The binder covered a patch near the N terminus of a bacterial dUTP diphosphatase, made up of a helix, an exposed strand and the loops beside them. The binder was a 74-residue miniprotein whose third strand ran along that target strand. All structures and effects on binding described here were computed, and none was measured.

Target sequence: MNKFERVSETEYNKVLTSDCTAKNGVICVAPYENIKLPHRATVRSAGYDFFSPISFKLKPGQTIKVPTFVKAQLSHGRVLMLYPRSSYGFKYRMQLDNTVGVVDGDYYNNESNEGHIFIKITNDSKTGKTLEVNVGDAFAQGIIMGYDVTDNDNATAVRTGGIGSTSV

Starting binder sequence: MFEDKNYKFKVTEQILEDKNGKPLRVFGIKAWPAEGSESDYVYMRAFFPLDASEEEIEKIIDEAKEEAIEILKR

A model of the two together, with the target as the first chain:
């Protein structure tokens, strides 16, 4: 089963009270009940739009780690690949700090953060343009893809603990 | 207390804990146009230590209301 879910309200509050993305202790954010799940804009789109739950400005050279408050359950042999919103790449040279995001099936419901997807982006614009994102704006996209392993693959470990994102 | 006749505000408070278990006073500030639907709102959260003064809280809440109005105007 492939599905997007909101993280628990516990994780939502934990991130907001301990995340350093708040400016002077204040953040513009969607209420928990209004967290928007990714969806495809059209019947032939491959990408699921990810919507920012926070409002922010990102000046050239600045980086932000955006909590999406979303987790993804993936069926066996599927991976979620994360990309910038194409218009932001073109206009602002907006980049994910890990180039593209790779969300594995065993990240979902890990012990540290429930599989909470964070998207860390940098405005690498050379033109001096500031990126402005409001709550509810699409700012990234994800594609659920099939993948193969090598013929002699021998990975047999079952992950029971998780590693949460610690970058910021 | 900040007011603007073109906008409405709803302010709530709750106690939450940070990652280290320290309690915080956390305010939710909802702002929307007075002559529009409340569904067209901007929501701000503001975080304070328990020992923050009421004057500091009121100042920051007022600034958050002004920022919310600026976002509503975008």
């Amino acid at each position: 089963m492939n599905k997007f879910e909101r993280v628990s309200e516990t994780e939502y509050n934990k991130v907001l009270t301990s995340d350093c993305t708040a400016k002077n202790g204040v953040i513009c954010v969607a209420p928990y009940e209004n967290i928007k799940l990714p969806h495809r804009a059209t019947v032939r789109s491959a990408g699921y739009d990810f919507f920012s739950p926070i409002s922010f400005k990102l000046k050239p050279g600045q980086t932000i780690k955006v909590p999406t408050f979303v987790k993804a359950q993936l069926s066996h042999g599927r991976v979620l690949m994360l990309y910038p919103r194409s218009s932001y790449g073109f206009k602002y040279r907006m980049q994910l700090d890990n180039t593209v995001g790779v969300v594995d099936g065993d990240y979902y419901n890990n012990e540290s953060n429930e599989g909470h997807i964070f998207i860390k982006i940098t405005n690498d614009s050379k033109t001096g343009k500031t990126l402005e994102v409001n709550v509810g704006d699409a700012f990234a996209q994800g594609i659920i893809m099939g993948y193969d392993v090598t013929d002699n693959d021998n990975a047999t470990a079952v992950r029971t603990g998780g590693i949460g994102s610690t970058s910021v | 207390m900040f007011e603007d006749k073109n906008y409405k505000f709803k302010v709530t408070e709750q106690i939450l804990e940070d990652k280290n278990g320290k309690p915080l006073r956390v305010f939710g500030i909802k702002a929307w146009p007075a002559e529009g639907s409340e569904s067209d709102y901007v929501y701000m959260r503001a975080f304070f230590p328990l020992d923050a003064s009421e004057e500091e809280i009121e100042k920051i809440i007022d600034e958050a209301k002004e920022e919310a109005i600026e976002i509503l105007k975008r």

Every step changed binder residues in the reference, the best design up to that point, and was judged against it. The starting design was the first reference.

## Step 1: positions 45 and 74

The changes were arginine 45 to asparagine and arginine 74 to glutamine. On the third strand, Arg45 hydrogen-bonded to the target's Asn13, paired backbones with Ile27 and lay against Val29. At the binder's C terminus, Arg74 formed a salt bridge with the target's Glu132 and a hydrogen bond to Asn134, close to the like charge of Lys57.

The result was a large predicted loss, and both changes were dropped. No reliable pose emerged. A short, polar asparagine may suit the nonpolar surface around the target's Val29 poorly, but the two effects could not be separated.

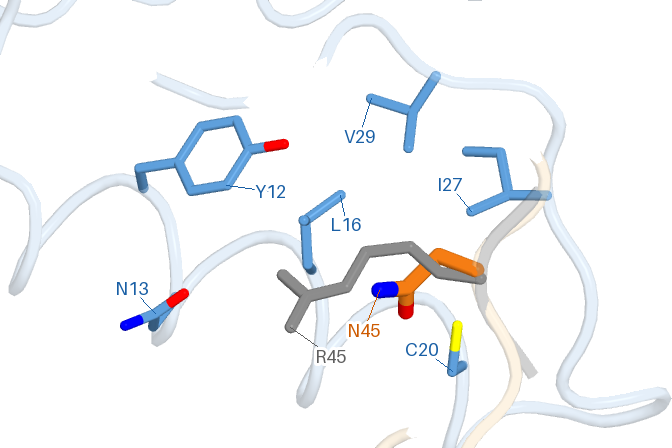
Arginine 45 to asparagine near the target's Asn13, Ile27 and Val29, with the old side chain gray, the new one orange and target residues blue. Dashes in these pictures mark polar contacts in a single prediction; a bond that most other predictions lack is treated as absent in the text.

## Step 2: positions 43 and 74

Tyrosine 43 to histidine was combined with arginine 74 to isoleucine. Tyr43 shared backbone hydrogen bonds with the target's Val29 and rested on Val29 and Pro31, while Arg74 reached Glu132 and Asn134.

This pair was predicted to diminish binding greatly and was discarded. Again the binder could not be placed with confidence. Histidine's smaller, more polar ring might cover the target's valine and proline less well, though Ile74 could also have contributed.

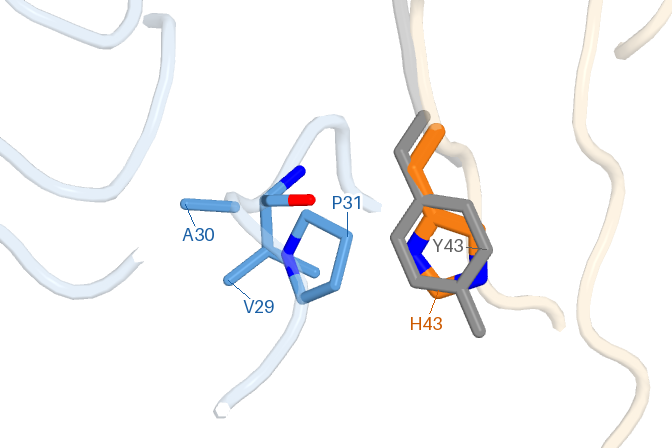
Tyrosine 43 to histidine beside the target's Val29, Ala30 and Pro31.

## Step 3: positions 19 and 45

Next came lysine 19 to arginine and arginine 45 to leucine. Lys19, in a loop, touched the target's Ser18. Arg45 contacted Asn13, Ile27 and Val29.

A predicted gain made this variant the reference. Arg19 lay against the target's Lys14 and Ser18 and added a backbone hydrogen bond to Ser18. Leu45 gave up the bond to Asn13 but kept the strand pairing and the Val29 contact. Elsewhere, the binder's Asp18 met the target's Thr17, and Phe47 stopped packing on Gly25. Wider contact with the helix, a better nonpolar match at position 45, or both could explain the gain.

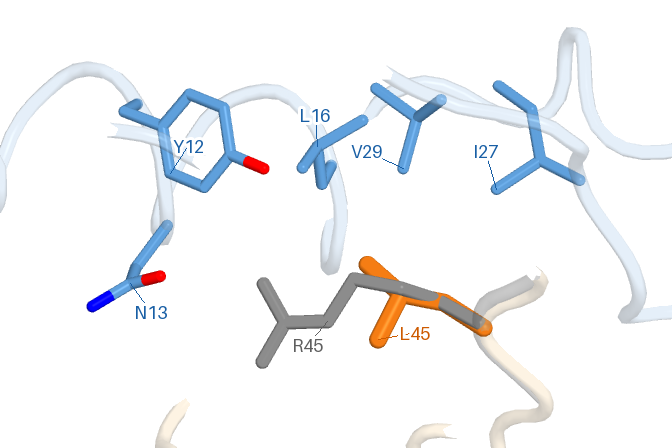
Arginine 45 to leucine among the target's Asn13, Leu16, Ile27 and Val29.

## Step 4: positions 17 and 47

This step changed glutamate 17 to arginine and phenylalanine 47 to tryptophan. Glu17 made a backbone hydrogen bond to the target's Thr17. Phe47 nestled against the target's Leu16, Thr17 and Ile27 and paired backbones with Gly25.

The combination was computed to be strongly unfavorable and was not kept. Arg17 preserved its backbone bond, but Trp47 left the target's Leu16 and Thr17, lying instead against Cys20, Gly25, Val26 and Ile27. Arg19 also lost its hydrogen bond to the target's Ser18. The larger ring may not have fitted between helix and strand, although the charge reversal at position 17 could have mattered too.

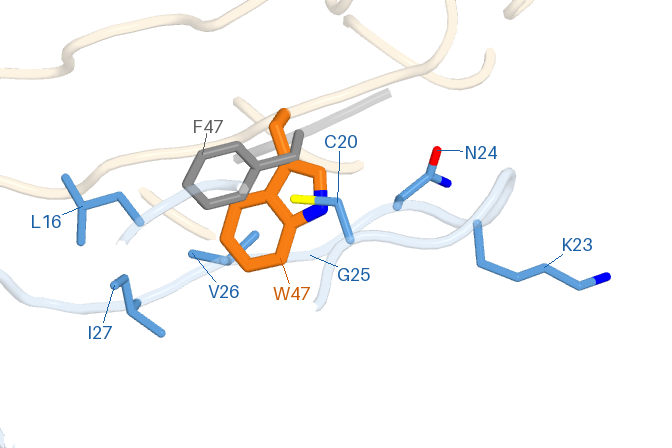
Phenylalanine 47 to tryptophan near the target's Leu16, Cys20, Gly25, Val26 and Ile27.

## Step 5: positions 45 and 74

Leucine 45 to asparagine accompanied arginine 74 to tryptophan. Leu45 contacted the target's Ile27 and Val29, and Arg74 still bonded to Glu132 and Asn134.

A large predicted loss followed, so the reference stood. Asn45 kept leucine's contacts, while Trp74 traded its polar bonds for packing against the target's Phe56, Lys57 and Asn134. Both variants carrying Asn45 had fared badly, hinting at a cost for burying its amide beside nonpolar residues, but both also altered position 74.

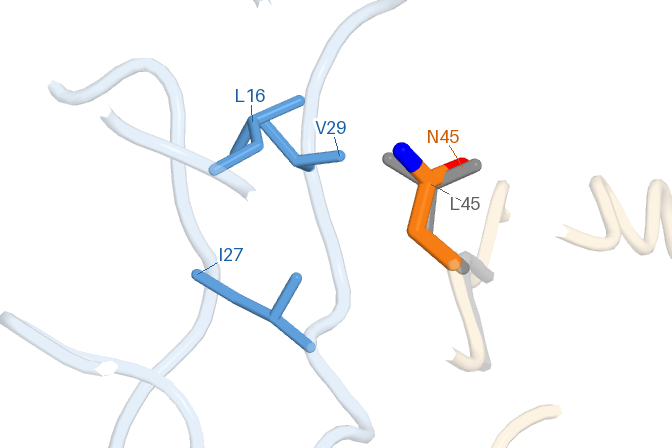
Leucine 45 to asparagine beside the target's Leu16, Ile27 and Val29.

## Step 6: positions 41 and 42

Two neighbors changed together, tyrosine 41 to phenylalanine and valine 42 to isoleucine. Tyr41 rested on the target's Pro31 and hydrogen-bonded to Asn34. Val42 only grazed the target's Cys28.

The pair was predicted to boost binding, and both changes entered the reference. Phe41 stayed on the proline without the hydrogen bond, and Ile42 remained marginal to the interface. The ring thus seemed more useful than the hydroxyl, although the contacts did not explain the gain.

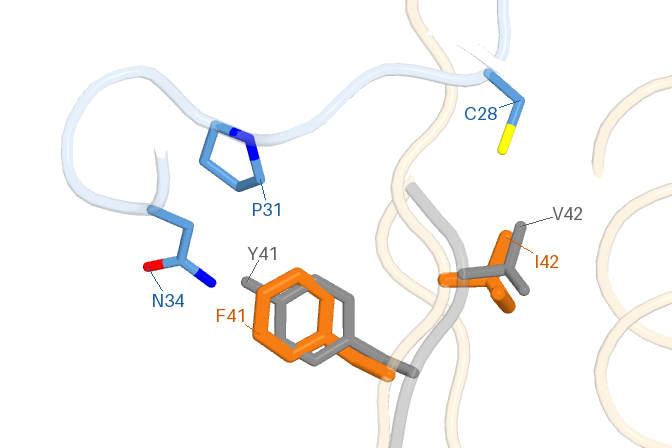
Tyrosine 41 to phenylalanine and valine 42 to isoleucine, with the target's Cys28, Pro31 and Asn34.

## Step 7: positions 49 and 64

The changes were proline 49 to leucine and alanine 64 to isoleucine. Pro49, in a loop, had no lasting contact with the target. Ala64, on the binder's helix, brushed the target's Val26.

Together they were predicted to be harmful and were set aside. Ile64 packed against the target's Val26 and Leu45 against Ile27, but Arg19 lost touch with Lys14. Leu49 stayed clear of the target. Removing a loop-stiffening proline or crowding the helix may have outweighed the added packing.

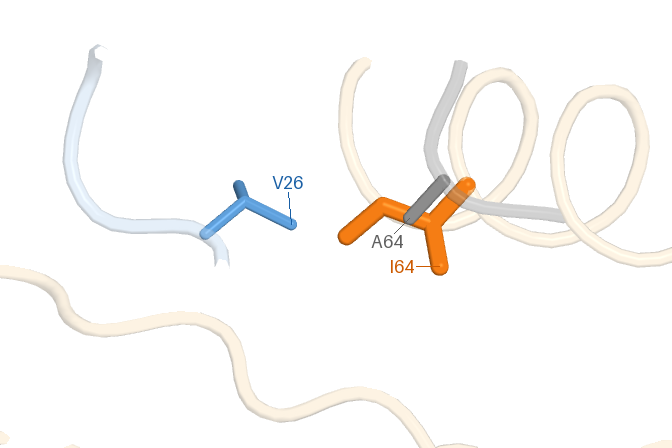
Alanine 64 to isoleucine next to the target's Val26.

## Step 8: positions 16 and 46

Here leucine 16 to threonine was paired with alanine 46 to lysine. Leu16, on the first strand, leaned on the target's Asn13 and Thr17. Ala46 lightly touched the target's Gly25 and Val26.

The predicted loss was large, and neither change survived. With no dependable pose, the cause was uncertain. Threonine could have covered the helix less well, or lysine could have forced a long, charged chain against the paired strands.

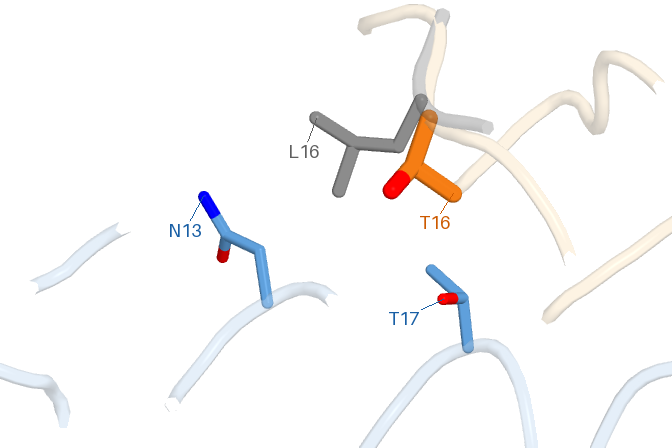
Leucine 16 to threonine near the target's Asn13 and Thr17, with the variant laid onto the earlier design's pose.

## Step 9: positions 18 and 71

This step changed aspartate 18 to asparagine and isoleucine 71 to lysine. Asp18 sat against the target's Thr17, and Ile71, on the binder's helix, by now only skimmed Cys28.

The changes were computed to be favorable and were carried forward. Asn18 kept the contact with the target's Thr17, and Lys71 packed on Cys28, though Glu17 lost its backbone bond to Thr17. Removing a charge beside the target's helix may have helped, as may the reach of lysine's hydrocarbon stem. Neither was tested alone.

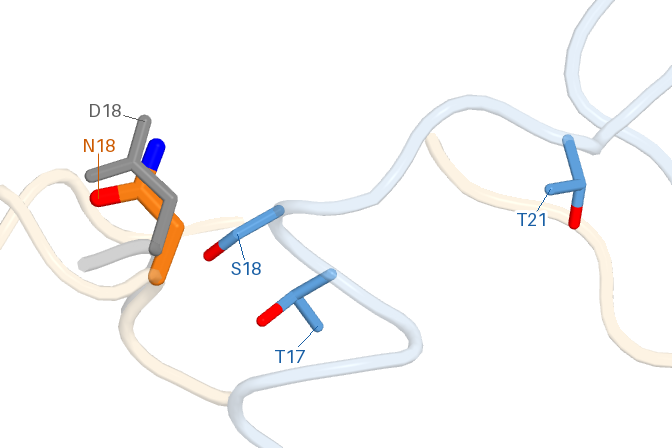
Aspartate 18 to asparagine near the target's Thr17, Ser18 and Thr21.

## Step 10: positions 60 and 63

Both changes lay on the binder's helix: isoleucine 60 to valine and glutamate 63 to leucine. Ile60 grazed the target's Asn24 and Val26, and Glu63 had no steady partner on the target.

Predicted binding was essentially unchanged, and the reference stayed. The new residues were just as peripheral, which probably explained the result, although Ala64 now packed on the target's Val26.

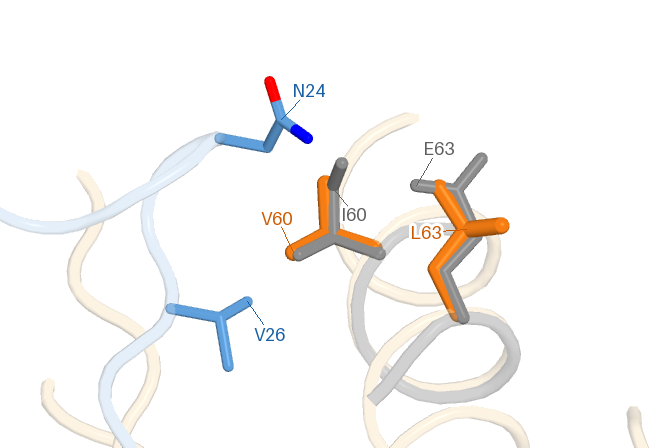
Isoleucine 60 to valine and glutamate 63 to leucine, with the target's Asn24 and Val26.

## Step 11: positions 60 and 74

Isoleucine 60 to valine returned with arginine 74 to glutamine. Ile60 lay at the fringe of the interface, whereas Arg74 bonded to the target's Glu132 and Asn134.

The pair was predicted to be harmless, but was not adopted. Val60 remained peripheral, and Gln74 made only faint contact with arginine's former partners. The terminal salt bridge therefore appeared dispensable, perhaps because water competes well for exposed charges. This pointed toward Asn45 as the likelier problem in step 1.

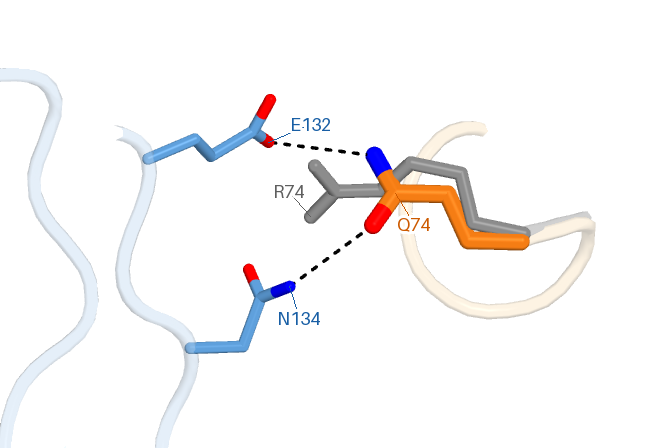
Arginine 74 to glutamine beside the target's Glu132 and Asn134.

## Step 12: positions 39 and 63

Serine 39 to lysine, in a loop, joined glutamate 63 to leucine. Neither original residue consistently touched the target.

The computed effect was neutral, leaving the reference in place. The replacements also made no steady contact, so the shift in charge probably lay too far from the target to matter.

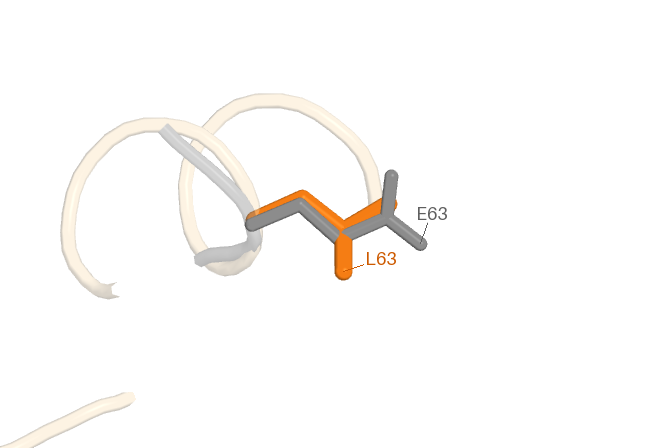
Glutamate 63 to leucine, with no target residue close enough to be drawn.

## Step 13: positions 47 and 63

Phenylalanine 47 to leucine was tried with glutamate 63 to leucine. Phe47 contacted the target's Leu16, Thr17, Gly25 and Ile27, while Glu63 stood apart.

There was neither a predicted gain nor a loss, and the changes were not retained. Leu47 kept only the contact with the target's Thr17, and Leu63 made none. However, Leu45 now reached the target's Leu16 and Ala64 packed on Val26, which may have compensated.

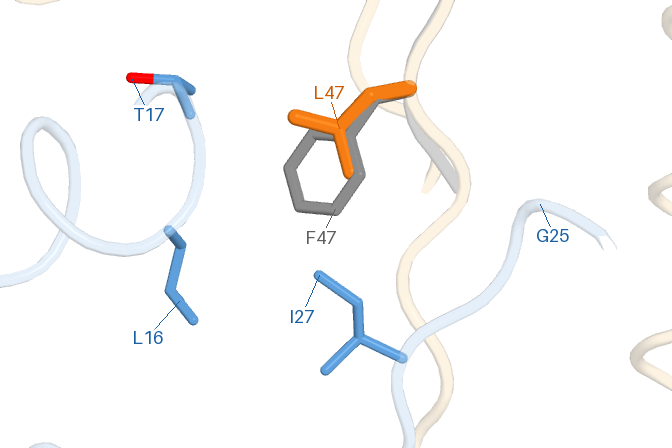
Phenylalanine 47 to leucine among the target's Leu16, Thr17, Gly25 and Ile27.

## Step 14: positions 24 and 43

The changes were leucine 24 to phenylalanine and tyrosine 43 to glutamine. Leu24, on the second strand, packed against the target's Thr17. Tyr43 covered the target's Val29 and Pro31.

This variant was predicted to be very harmful and was rejected. Phe24 scarcely reached the target's Thr17. Gln43 kept the strand pairing and the Pro31 contact, but replaced packing on Val29 with a hydrogen bond to its backbone. The binder's Met44 also lost contact with the target's Val26, and new helix contacts from Glu17 and Asn18 did not make up the difference. As in step 2, a smaller, polar residue at position 43 may have left nonpolar surface poorly covered, though Phe24 could share the blame.

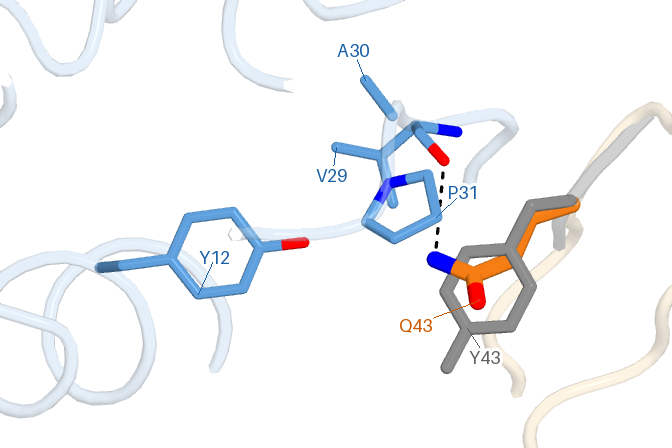
Tyrosine 43 to glutamine near the target's Tyr12, Val29, Ala30 and Pro31.

## Step 15: positions 40 and 63

Aspartate 40 to asparagine, in a loop, came with glutamate 63 to leucine. Both original residues lacked a regular partner on the target.

Binding was predicted to stay about level, so the reference was kept. Neither new side chain engaged the target, suggesting that these two negative charges mattered little.

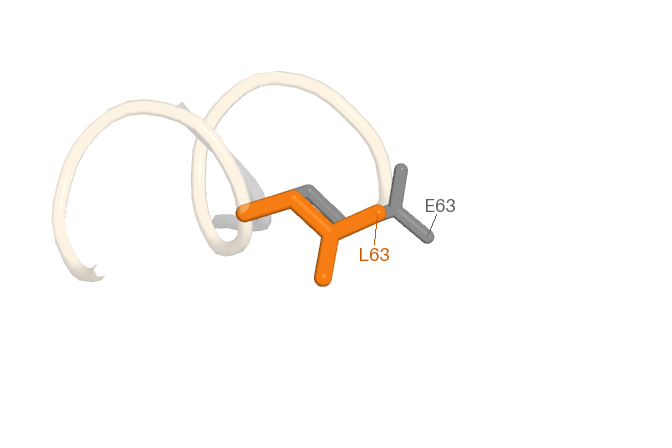
Glutamate 63 to leucine, too far from the target for any of its residues to appear.

## Step 16: positions 47 and 60

This step combined phenylalanine 47 to leucine with isoleucine 60 to valine. Phe47 bridged the target's helix and strand, and Ile60 brushed its Asn24 and Val26.

The pair was computed to make little difference and was not taken up. Leu47 touched the target's Thr17 and Ile27 and kept the backbone pairing with Gly25, while Leu45 again reached Leu16. Val60 stayed marginal, and Arg74 lost its bond to the target's Asn134. Position 47 apparently needed no aromatic ring, perhaps because Leu45 could cover for it.

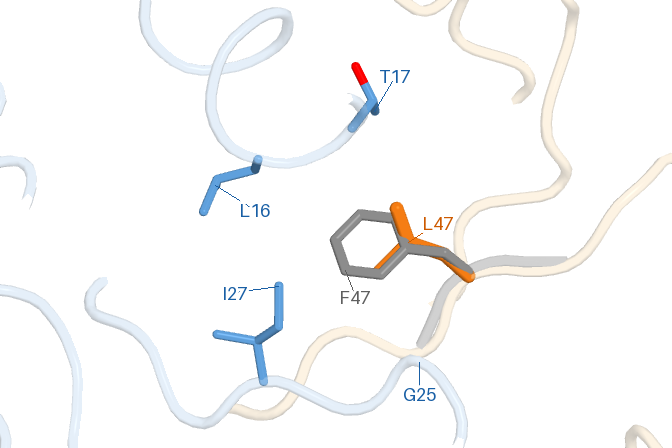
Phenylalanine 47 to leucine with the target's Leu16, Thr17, Gly25 and Ile27.

## The resulting design

The best design was the reference from step 9, which carried Asn18, Arg19, Phe41, Ile42, Leu45 and Lys71. It showed a large predicted gain over the start and a confidently modelled interface, in which Arg19 also formed a salt bridge with the target's Glu11.

Final binder sequence: MFEDKNYKFKVTEQILENRNGKPLRVFGIKAWPAEGSESDFIYMLAFFPLDASEEEIEKIIDEAKEEAIEKLKR

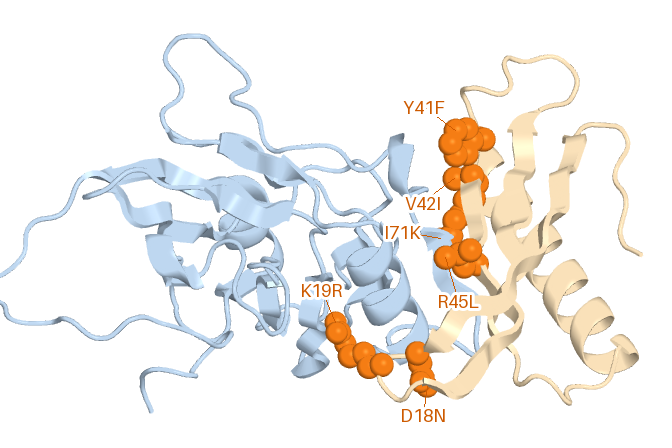
The whole final complex, with the target pale blue, the binder pale orange and the side chains that differ from the start as orange spheres.

The predictions favored a strand whose positions 43, 45 and 47 paired backbones with the target's Val29, Ile27 and Gly25 and covered the nonpolar surface alongside. That meant tyrosine at 43, leucine at 45 and phenylalanine or leucine at 47, supported by Phe41 on the target's Pro31 and Met44 on Val26 and Cys28. Against the target's helix, the favored set was leucine at 16 and 24, a neutral asparagine at 18 and a far-reaching arginine at 19. Lysine suited position 71 beside the target's Cys28. The changes tried at 39, 40, 60 and 63, and glutamine at 74, made little predicted difference.

Because changes came in pairs, the cautions were tentative. The predictions argued mainly against smaller polar residues at 16, 43 and 45, lysine at 46, and extra bulk at 24, 47 and 64. Overall, they favored well-fitted nonpolar cover around the paired strands over hydrogen bonds and salt bridges at the rim.